Client: The target is transcription elongation factor Spt5 from the TACK group, possibly a single domain of it, and the binder is a nanobody.
Target sequence: MSEVTESHLFALRTTGGQEKVVLRQLEAKMRSGELDVQSVLIVDNLKGYVVIEANDPQVMFMATQGLRHVKGQLRGELEFSEIENYLIKKSTVSELAVDGTVEVIGGPFKGMKATITRVDHDKEEATVILLDAPYQLPVTVDANYLKPVAS
Starting nanobody, also numbered straight along its chain: QVQLQESGGGLVQAGGSLRLSCAVSGSNFRILFADWYRQAPGKQRELVASLYNDGSTKYADSVKGRFTITRDNAKNTVYLQMNSLKPEDTAVYYCHADLIYDYDDDDDYDYWGQGTQVTVSS

Modelled complex:
Amino acid sequence: MSEVTESHLFALRTTGGQEKVVLRQLEAKMRSGELDVQSVLIVDNLKGYVVIEANDPQVMFMATQGLRHVKGQLRGELEFSEIENYLIKKSTVSELAVDGTVEVIGGPFKGMKATITRVDHDKEEATVILLDAPYQLPVTVDANYLKPVAS
Amino acid sequence: QVQLQESGGGLVQAGGSLRLSCAVSGSNFRILFADWYRQAPGKQRELVASLYNDGSTKYADSVKGRFTITRDNAKNTVYLQMNSLKPEDTAVYYCHADLIYDYDDDDDYDYWGQGTQVTVSS
């Protein structure tokens, strides 16, 4: 007979941008011996969550106590395939097209819509004209700050 | 604008009790986390009590068994019940909290109160 050690994945909901602070709190619990978990993970494309790998699901009761920036625990276990989908990173610049309409999702122009006039795939930049601005000046921005608007 | 407003400080004899309150001045905010700090003259500010979103609490050793942190979500207020007060509890007490908006805001913001004086006479 072979022994099988099962791993279980759980998620904590955090406030956005505080995932590393939550990770440090969990690491402190691990160092003190308070928390017996296999790993604690931040997934770059999964904002507002910290993933915990443990052999014993009941450890999550101790893991979730007394944490700042934690909104709660997601009910149930995660499948690795669910996390895997968030690890698949698309090149945002490959989705941009000249004359396409985009929304700016970061930087000083966040929330504005724009039309793409130029795409630089090597630099991952795009030049846009803001639709809500009084002047039609080209602005070059990080392509990762642009989200195509569905047409 | 959002403020934390402390109240309940004052002068009390040793062995007495006080209840400090820390109220959020905005209806659009919820308390995600709160704690109380104190600072006596000539000393560094120290953590007194913490109240986490899951309802768990932590206390400084010097106040365990005497102080209790609680909250009333309906009033958007955090309390510090201080019993069996000692002269060494004399300090300015500060409320600190992480607040989130009632809307689907994923971010939180931390705020400090102005402080309230607690003086315990022998």
């Amino acid at each position: 007979m072979s022994e099988v050690t099962e791993s279980h994945l759980f998620a904590l909901r955090t406030t956005g941008g505080q995932e590393k602070v939550v990770l440090r709190q969990l690491e402190a619990k691990m160092r003190s011996g308070e928390l017996d978990v296999q790993s604690v993970l931040i997934v770059d494309n999964l904002k507002g969550y910290v993933v915990i790998e443990a052999n014993d699901p009941q450890v999550m009761f101790m893991a979730t106590q007394g944490l700042r920036h934690v909104k709660g625990q997601l009910r149930g276990e995660l499948e690795f395939s669910e996390i895997e989908n968030y690890l698949i990173k698309k090149s945002t610049v490959s989705e941009l097209a000249v004359d396409g309409t985009v929304e700016v999702i970061g930087g000083p122009f966040k929330g504005m819509k724009a039309t793409i006039t130029r795409v630089d795939h090597d630099k991952e930049e795009a030049t846009v004209i803001l639709l809500d601005a009084p002047y039609q000046l080209p602005v070059t921005v990080d392509a990762n700050y642009l989200k195509p608007v569905a047409s | 604008q959002v403020q934390l407003q402390e109240s309940g400080g004052g002068l009390v004899q040793a062995g007495g009790s006080l209840r400090l309150s820390c109220a959020v001045s905005g209806s659009n905010f919820r308390i995600l986390f709160a704690d109380w700090y104190r600072q006596a003259p000539g000393k560094q500010r120290e953590l007194v009590a913490s109240l986490y979103n899951d309802g768990s609490t932590k206390y400084a050793d010097s106040v365990k068994g005497r102080f209790t942190i609680t909250r009333d979500n309906a009033k958007n207020t955090v309390y510090l019940q201080m019993n069996s007060l000692k002269p060494e509890d004399t300090a300015v007490y500060y409320c600190h909290a992480d607040l989130i908006y009632d809307y689907d805001d994923d971010d939180d913001y931390d705020y400090w109160g102005q402080g309230t004086q607690v003086t315990v006479s022998s």
Everything said here about structure or binding is computed; none of it is measured.

Client: The first variant is Phe33→Gln/Asp105→Glu. Phe33, in CDR1, lies against the target's Arg68, while Asp105, in CDR3, only grazes the target's Lys71. Does Phe33→Gln/Asp105→Glu hurt the binder's predicted binding?

Consultant: Yes, it is predicted to hurt binding, so the starting design remains the running best. The model gives no trustworthy placement for either new side chain. A likely factor is that Gln33 gives up the aromatic ring without bringing a charge to pair with Arg68.

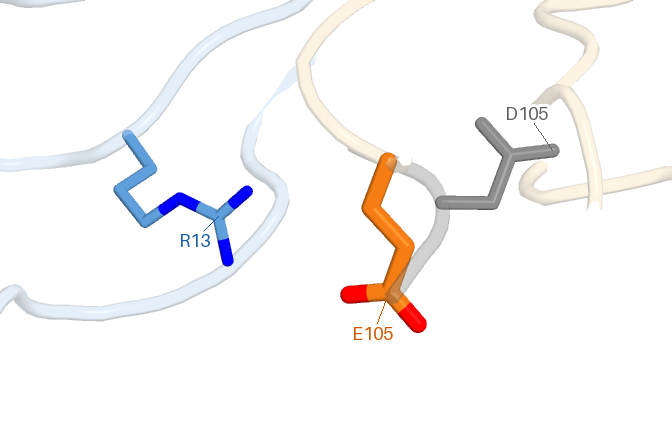
Close-up of Asp105→Glu, with the old side chain in gray, the new one in orange and the target's Arg13 in blue. Dashes in these pictures mark polar contacts in a single prediction; only those that persist from model to model count as bonds in the text.

Client: Next, on the same design, comes Leu32→Lys/Lys58→Asp. Leu32, in CDR1, rests on the target's His69 and Lys71; Lys58, in CDR2, just brushes the target's Gly66. How does this variant look for predicted binding?

Consultant: Very poor; predicted binding deteriorates by a large margin, and the running best is unchanged. The complex can't be placed reliably, so there are no new contacts to read. Lys32 probably suffers from putting a positive charge where Leu32 sat beside the target's Lys71.

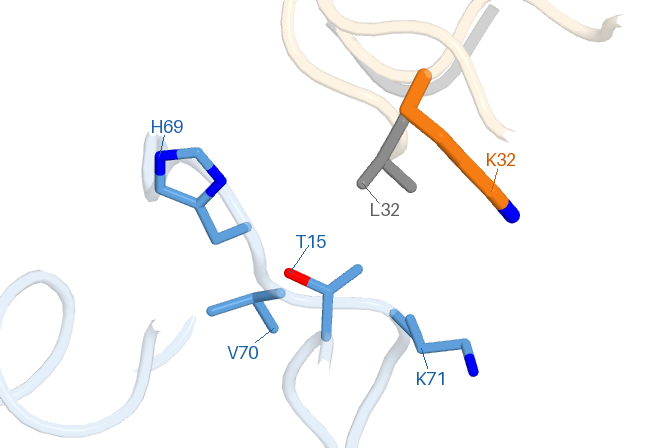
Close-up of Leu32→Lys, laid onto the earlier design's pose, with the target's Thr15, His69, Val70 and Lys71.

Client: Now Leu32→Ile/Asp98→Val. Leu32 still covers the target's His69 and Lys71, and Asp98, in CDR3, forms a salt bridge with the target's Arg68. Is this variant expected to be affinity-enhancing or affinity-reducing?

Consultant: Expected to be strongly reducing, so it is not carried forward. No dependable contacts remain in the model. Val98 has no charge to offer Arg68, which is a likely factor, but the two changes can't be separated.

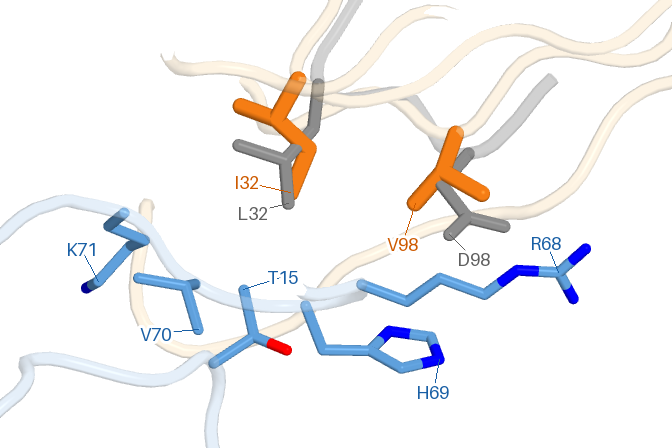
Close-up of Leu32→Ile/Asp98→Val with the target's Thr15, Arg68, His69, Val70 and Lys71.

Client: Take Phe33→Met/Asp106→Asn. Phe33 lies on the target's Arg68. Asp106, in CDR3, is held by a hydrogen bond between its backbone and that of the target's Gly16. Classify the variant as predicted affinity-enhancing, affinity-reducing or neutral.

Consultant: Affinity-reducing by prediction, and heavily so; the starting design stays the running best. The interface is no longer modelled with confidence. Met33, like Gln33, loses the ring and adds no charge. The contacts don't show why the side chain at 106 should matter, since its bond runs through the backbone.

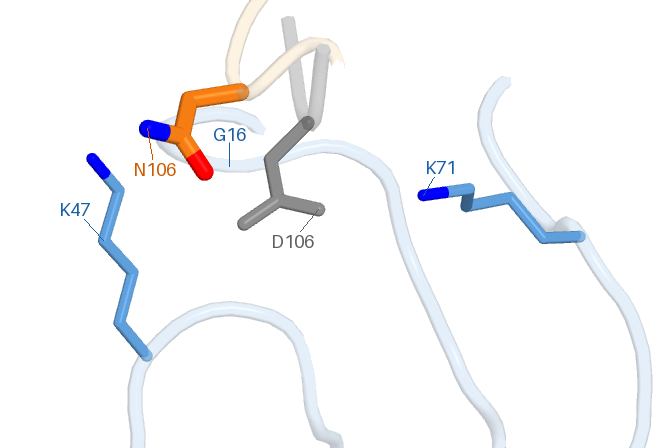
Close-up of Asp106→Asn, laid onto the earlier design's pose, with the target's Gly16, Lys47 and Lys71.

Client: The next variant is Phe33→Asp/Asp108→Ser. Phe33 touches the target's Arg68; Asp108, in CDR3, packs on the target's Thr15 and hydrogen-bonds to Thr15 and His69. Where does the variant land relative to the running best?

Consultant: Above it, by prediction, so it becomes the running best. Asp33 still touches Arg68, and its side chain hydrogen-bonds to the backbone of the target's His69. The binder's Asp35, also in CDR1, gains a salt bridge with Arg68. Ser108 keeps only the packing on Thr15. Added negative charge near Arg68 is a plausible reason, though the pair is untested separately.

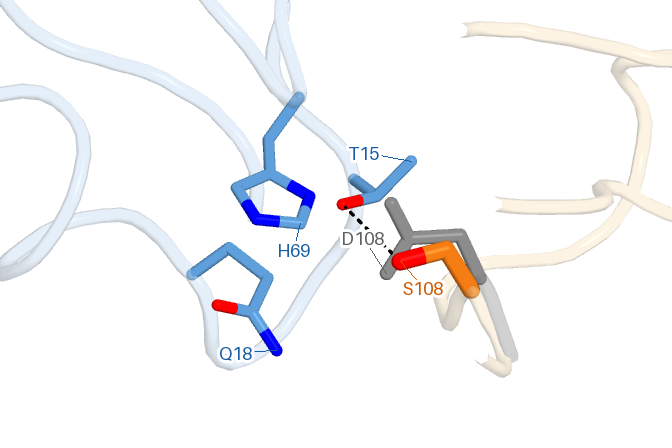
Close-up of Asp108→Ser, with the old binder laid onto the new pose, and the target's Thr15, Gln18 and His69.

Client: On that new design, consider Asp33→Tyr/Tyr52→Asn. Asp33 has the Arg68 and His69 contacts just described, and Tyr52, in CDR2, spreads over the target's Gly66, Leu67 and Arg68. Does this variant hurt the binder's predicted binding?

Consultant: Yes, it is predicted to hurt binding badly, and the running best stands. Neither new residue has a reliable modelled position. Tyr33 removes a negative charge near Arg68 and Asn52 removes an aromatic ring; either loss, or both, could contribute.

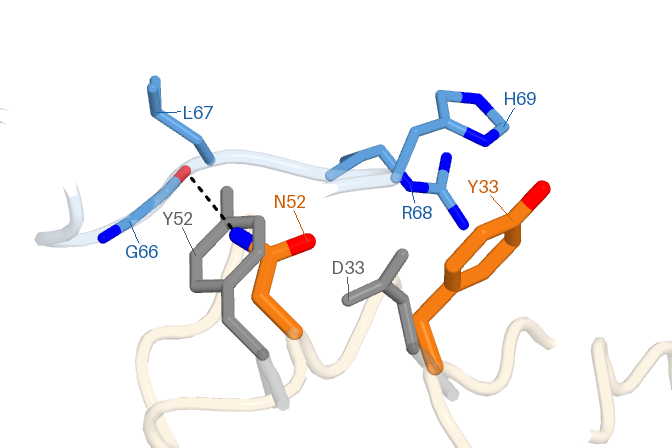
Close-up of Asp33→Tyr/Tyr52→Asn with the target's Gly66, Leu67, Arg68 and His69.

Client: And Tyr52→Asp/Asp98→Pro? Tyr52 covers the target's Gly66, Leu67 and Arg68, and Asp98 pairs with Arg68 in a salt bridge. How does it look for predicted binding?

Consultant: Very poor; a large drop is predicted, and the design is set aside. The model doesn't settle on a credible interface. Asp52 lacks the broad aromatic surface of Tyr, and Pro98 lacks the charge that pairs with Arg68, so both are suspects.

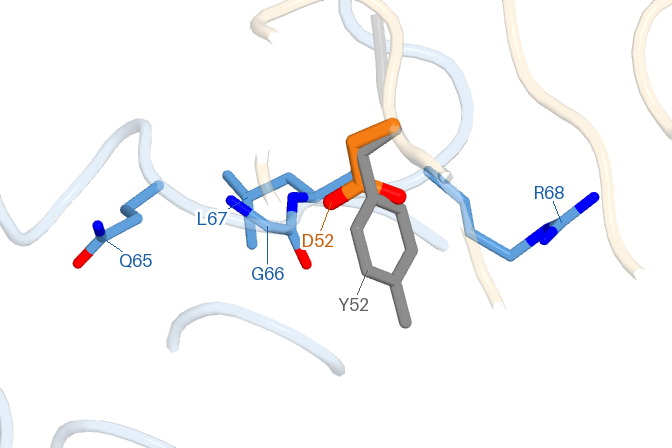
Close-up of Tyr52→Asp, laid onto the earlier design's pose, with the target's Gln65, Gly66, Leu67 and Arg68.

Client: Then Asn53→Tyr/Asp106→Met. The side chain of Asn53, in CDR2, hydrogen-bonds to the backbone of the target's Val70 and Lys71. Asp106 makes its backbone-to-backbone bond with the target's Gly16. Is this variant expected to be affinity-enhancing or affinity-reducing?

Consultant: Expected to be reducing, by a wide margin; the running best doesn't change. The new contacts can't be read with any assurance. Tyr53 is much bulkier than Asn and lacks its amide group, which may cost the bonds to Val70 and Lys71.

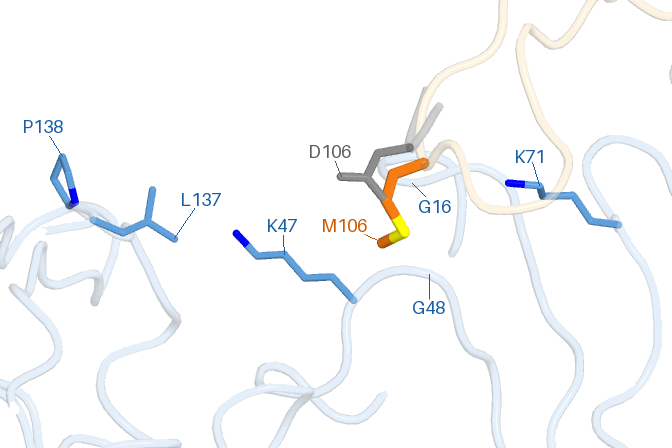
Close-up of Asp106→Met with the target's Gly16, Lys47, Gly48, Lys71, Leu137 and Pro138.

Client: Next is Asp105→Pro/Ser108→Asp, which restores the original residue at 108. In the running best, the backbone of Asp105 hydrogen-bonds to the target's Lys71, and Ser108 packs on the target's Thr15. Classify the variant as predicted affinity-enhancing, affinity-reducing or neutral.

Consultant: Affinity-enhancing by prediction, and it becomes the running best. Pro105 keeps the backbone hydrogen bond to Lys71. Asp108 keeps the packing on Thr15 and regains hydrogen bonds to Thr15 and His69. Those regained bonds may explain the gain, but the share due to Pro105 is unknown.

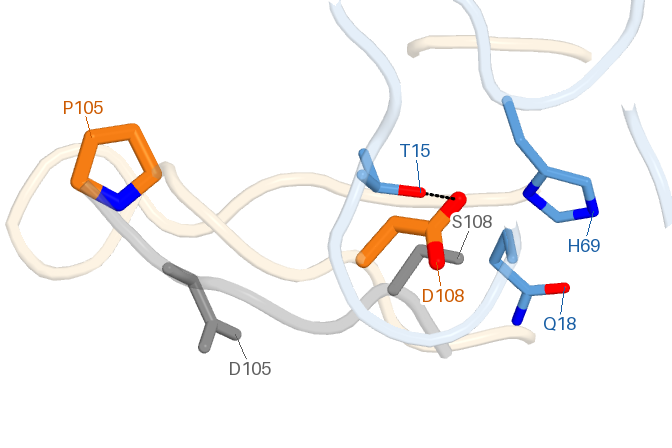
Close-up of Asp105→Pro/Ser108→Asp with the target's Thr15, Gln18 and His69.

Client: Building on that, take Asp33→Ser/Asp108→Ile. Asp33 touches the target's Arg68 and bonds to the backbone of His69; Asp108 bonds to the target's Thr15 and His69. Where does the variant land relative to the running best?

Consultant: Far below it, by prediction, so it is dropped. The model offers no firm arrangement. Ser33 loses the negative charge near Arg68, and the greasy side chain of Ile108 can't form hydrogen bonds. Either could be responsible.

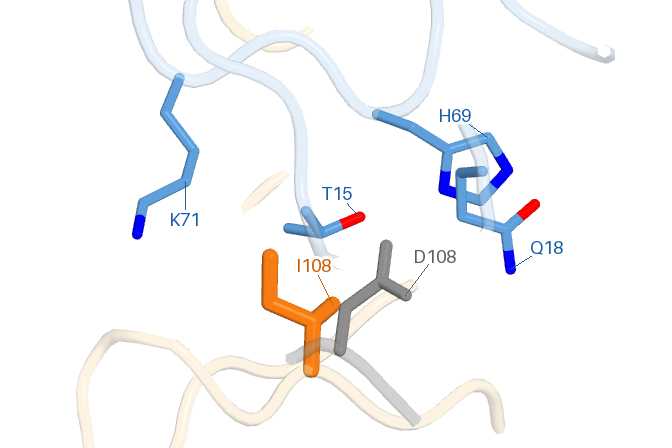
Close-up of Asp108→Ile, laid onto the earlier design's pose, with the target's Thr15, Gln18, His69 and Lys71.

Client: What about Ser56→Arg/Asp106→Phe? The side chain of Ser56, in CDR2, hydrogen-bonds to the backbone of the target's Gly66, and Asp106 keeps its backbone bond to the target's Gly16. Does this variant hurt the binder's predicted binding?

Consultant: Yes, severe harm is predicted, and the running best holds. The modelled complex is too uncertain to show what replaces the old contacts. Both new side chains are much larger than the ones they replace, so crowding is a reasonable guess.

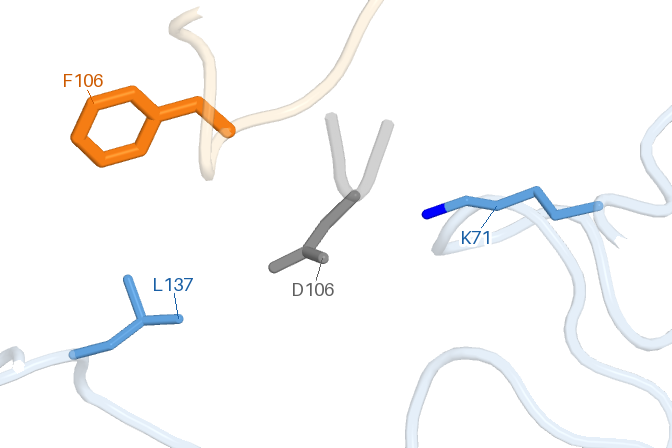
Close-up of Asp106→Phe, laid onto the earlier design's pose, with the target's Lys71 and Leu137.

Client: Now Asp98→Pro/Asp108→Tyr. Asp98 has its salt bridge with the target's Arg68; Asp108 packs on the target's Thr15 and bonds to Thr15 and His69. How does this variant look for predicted binding?

Consultant: Very poor; predicted binding falls sharply, and the change is not kept. Here the contacts can be read. Tyr108 packs on Thr15, Gln18 and His69 and hydrogen-bonds to Gln18, Pro98 packs on His69, and the binder's Ile100 reaches Lys71. What disappears is the salt bridge to Arg68, and the extra packing apparently doesn't make up for it.

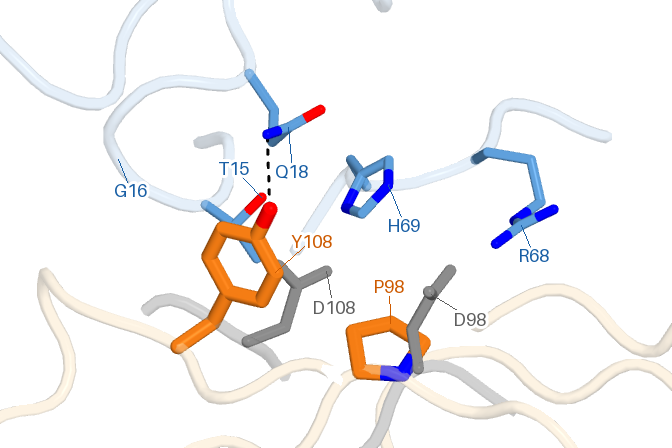
Close-up of Asp98→Pro/Asp108→Tyr with the target's Thr15, Gly16, Gln18, Arg68 and His69.

Client: Consider Leu32→Lys/Asp108→Met. In the running best, Leu32 packs on the target's His69 alone, and Asp108 has its bonds to the target's Thr15 and His69. Is this variant expected to be affinity-enhancing or affinity-reducing?

Consultant: Expected to be strongly reducing, so the running best remains. No contact is modelled securely. Lys32 again swaps a greasy side chain for a charged one, and Met108 lacks the polar group of Asp; the two effects can't be told apart.

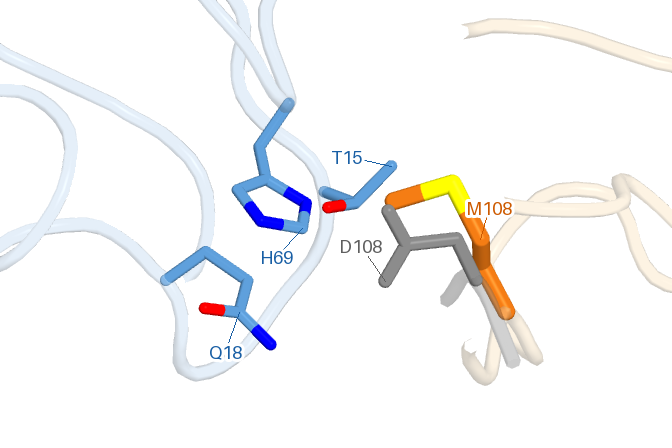
Close-up of Asp108→Met, laid onto the earlier design's pose, with the target's Thr15, Gln18 and His69.

Client: Next, Asp54→Glu/Asp107→Asn. Asp54, in CDR2, packs on the target's Gln65, and its side chain hydrogen-bonds to the backbone of Gly66. Asp107, in CDR3, forms a salt bridge with the target's Lys47. Classify the variant as predicted affinity-enhancing, affinity-reducing or neutral.

Consultant: Affinity-enhancing by prediction, and it becomes the running best. Glu54 keeps both of the old contacts. Asn107 gives up the salt bridge and only skims Thr15, Gly16 and Lys47. The contacts don't explain the gain, and nothing shows which change brings it.

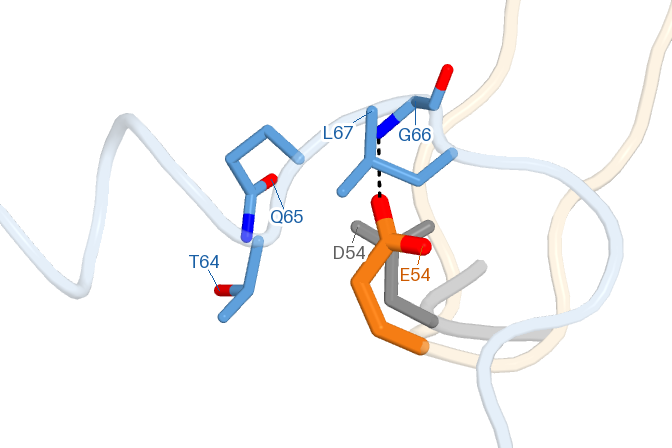
Close-up of Asp54→Glu with the target's Thr64, Gln65, Gly66 and Leu67.

Client: On this design, try Tyr52→Arg/Ser56→Thr. Tyr52 covers the target's Gly66, Leu67 and Arg68, and Ser56 bonds to the backbone of Gly66. Where does the variant land relative to the running best?

Consultant: Below it, by prediction, so it goes no further. Yet the contacts largely survive: Arg52 touches the same three residues, and Thr56 keeps the hydrogen bond and adds packing on Gly66. One likely cost is Arg52's positive charge so close to the target's own Arg68.

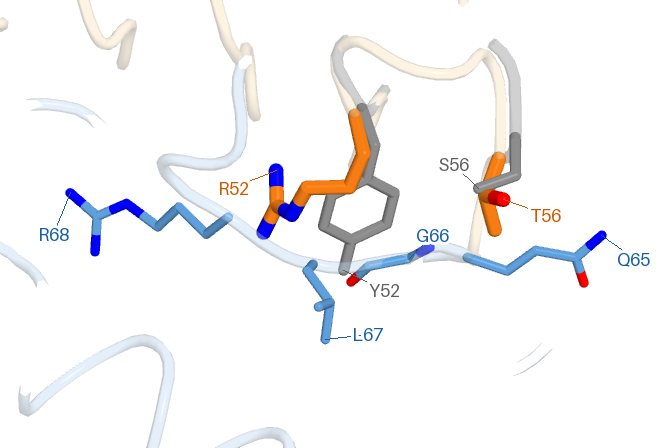
Close-up of Tyr52→Arg/Ser56→Thr, with the old binder laid onto the new pose, and the target's Gln65, Gly66, Leu67 and Arg68.

Client: Then Leu32→Val/Asp35→His. Leu32 packs on the target's His69, and Asp35 holds a salt bridge with the target's Arg68. Does this variant hurt the binder's predicted binding?

Consultant: Yes, a heavy loss is predicted, and the running best is kept. The model loses its grip on the interface. His35 can't supply the negative charge that pairs with Arg68, a likely factor, while Val32 is also slightly smaller than Leu.

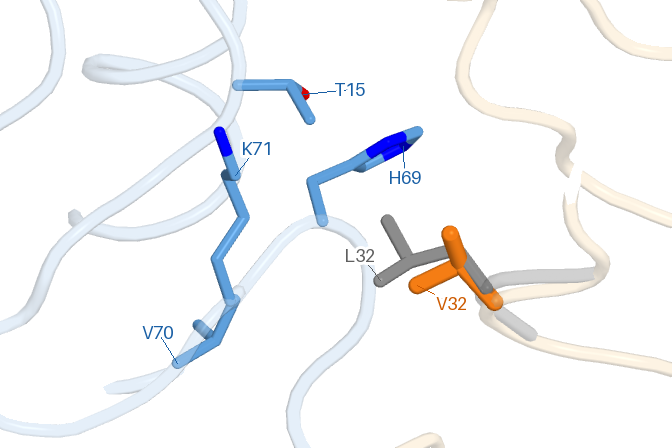
Close-up of Leu32→Val, laid onto the earlier design's pose, with the target's Thr15, His69, Val70 and Lys71.

Client: And Tyr52→Lys/Asn107→His? Tyr52 lies over the target's Gly66, Leu67 and Arg68, and Asn107 has only light contact with the target's Thr15, Gly16 and Lys47. How does it look for predicted binding?

Consultant: Very poor; a steep decline is predicted, and the running best stays in place. No new contacts can be trusted. Lys52, like Arg52, replaces an aromatic ring with a positive charge near Arg68, while the part played by His107 is unclear.

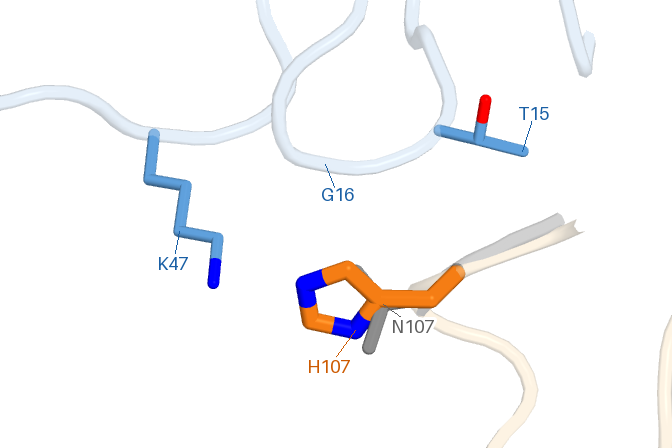
Close-up of Asn107→His, laid onto the earlier design's pose, with the target's Thr15, Gly16 and Lys47.

Client: Now Ser56→Asp/Ile100→Phe. Ser56 bonds to the backbone of the target's Gly66, and Ile100, in CDR3, packs on the target's Thr15. Is this variant expected to be affinity-enhancing or affinity-reducing?

Consultant: Expected to be reducing, and by a lot, so it isn't adopted. The model can't fix the new side chains in place. Both are larger than the originals, so a poorer fit is possible, but the contacts don't settle it.

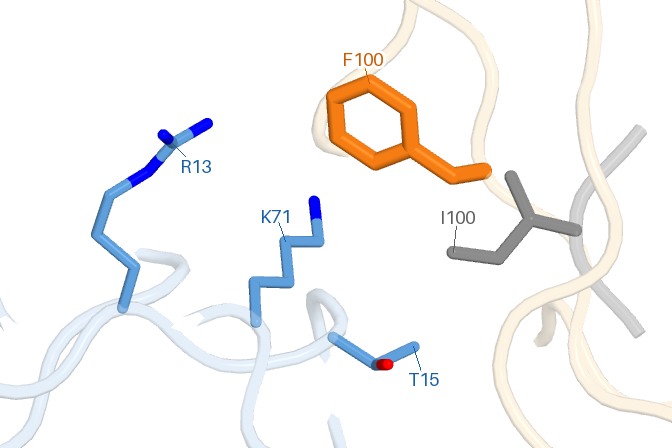
Close-up of Ile100→Phe with the target's Arg13, Thr15 and Lys71.

Client: Which design is the overall best?

Consultant: The one carrying Phe33→Asp, Asp54→Glu, Asp105→Pro and Asp107→Asn. It is predicted to bind far better than the starting design, though its modelled interface is only moderately confident.
Final nanobody: QVQLQESGGGLVQAGGSLRLSCAVSGSNFRILDADWYRQAPGKQRELVASLYNEGSTKYADSVKGRFTITRDNAKNTVYLQMNSLKPEDTAVYYCHADLIYDYDPDNDYDYWGQGTQVTVSS

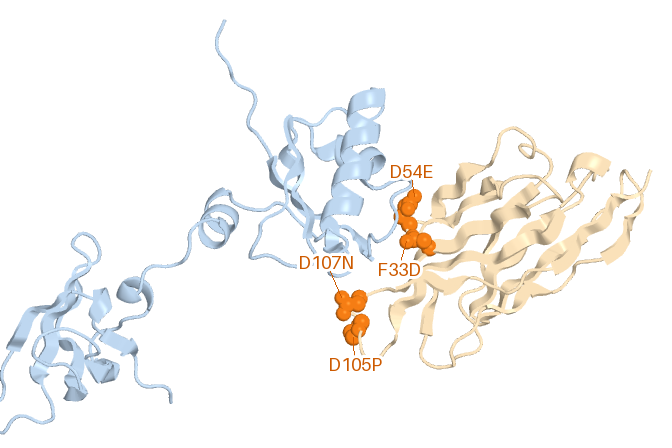
The whole final complex, with the target in pale blue, the binder in pale orange and the side chains that differ from the start as orange spheres.

Client: What does this target want from a binder?

Consultant: Above all, the predictions favor negative charge around the target's Arg68. Asp33, Asp35 and Asp98 all meet it in the final model, and every variant that removes one of them from the running best is predicted to be far worse. Beside them, position 52 favors the aromatic Tyr: Asn, Asp, Arg and Lys all fall short, and the two positive ones sit badly with Arg68.

Client: And the rest of the surface?

Consultant: Position 32 favors Leu against His69; Lys, Ile and Val all lose ground. In CDR2, small polar residues reach the target's backbone: Asn53 at Val70 and Lys71, Ser56 at Gly66. Arg, Thr and Asp at 56 are all predicted to be worse. Glu54 keeps the contacts of Asp54. In CDR3, Asp108 suits Thr15 and His69 better than Ile, Met or Tyr seem to, while Ser appears in one improved variant. Pro105 keeps its backbone bond to Lys71, and Asp106 is best left alone, since Asn, Met and Phe all accompany large losses. Asn107 appears acceptable even without the salt bridge to Lys47.

Client: How firm is that?

Consultant: Every variant changes two positions at once, so each lesson about a single residue is provisional. What the predictions favor avoiding is clearer: positive charge at 32 or 52, loss of the acids facing Arg68, and bulky replacements at 53, 56 or 106.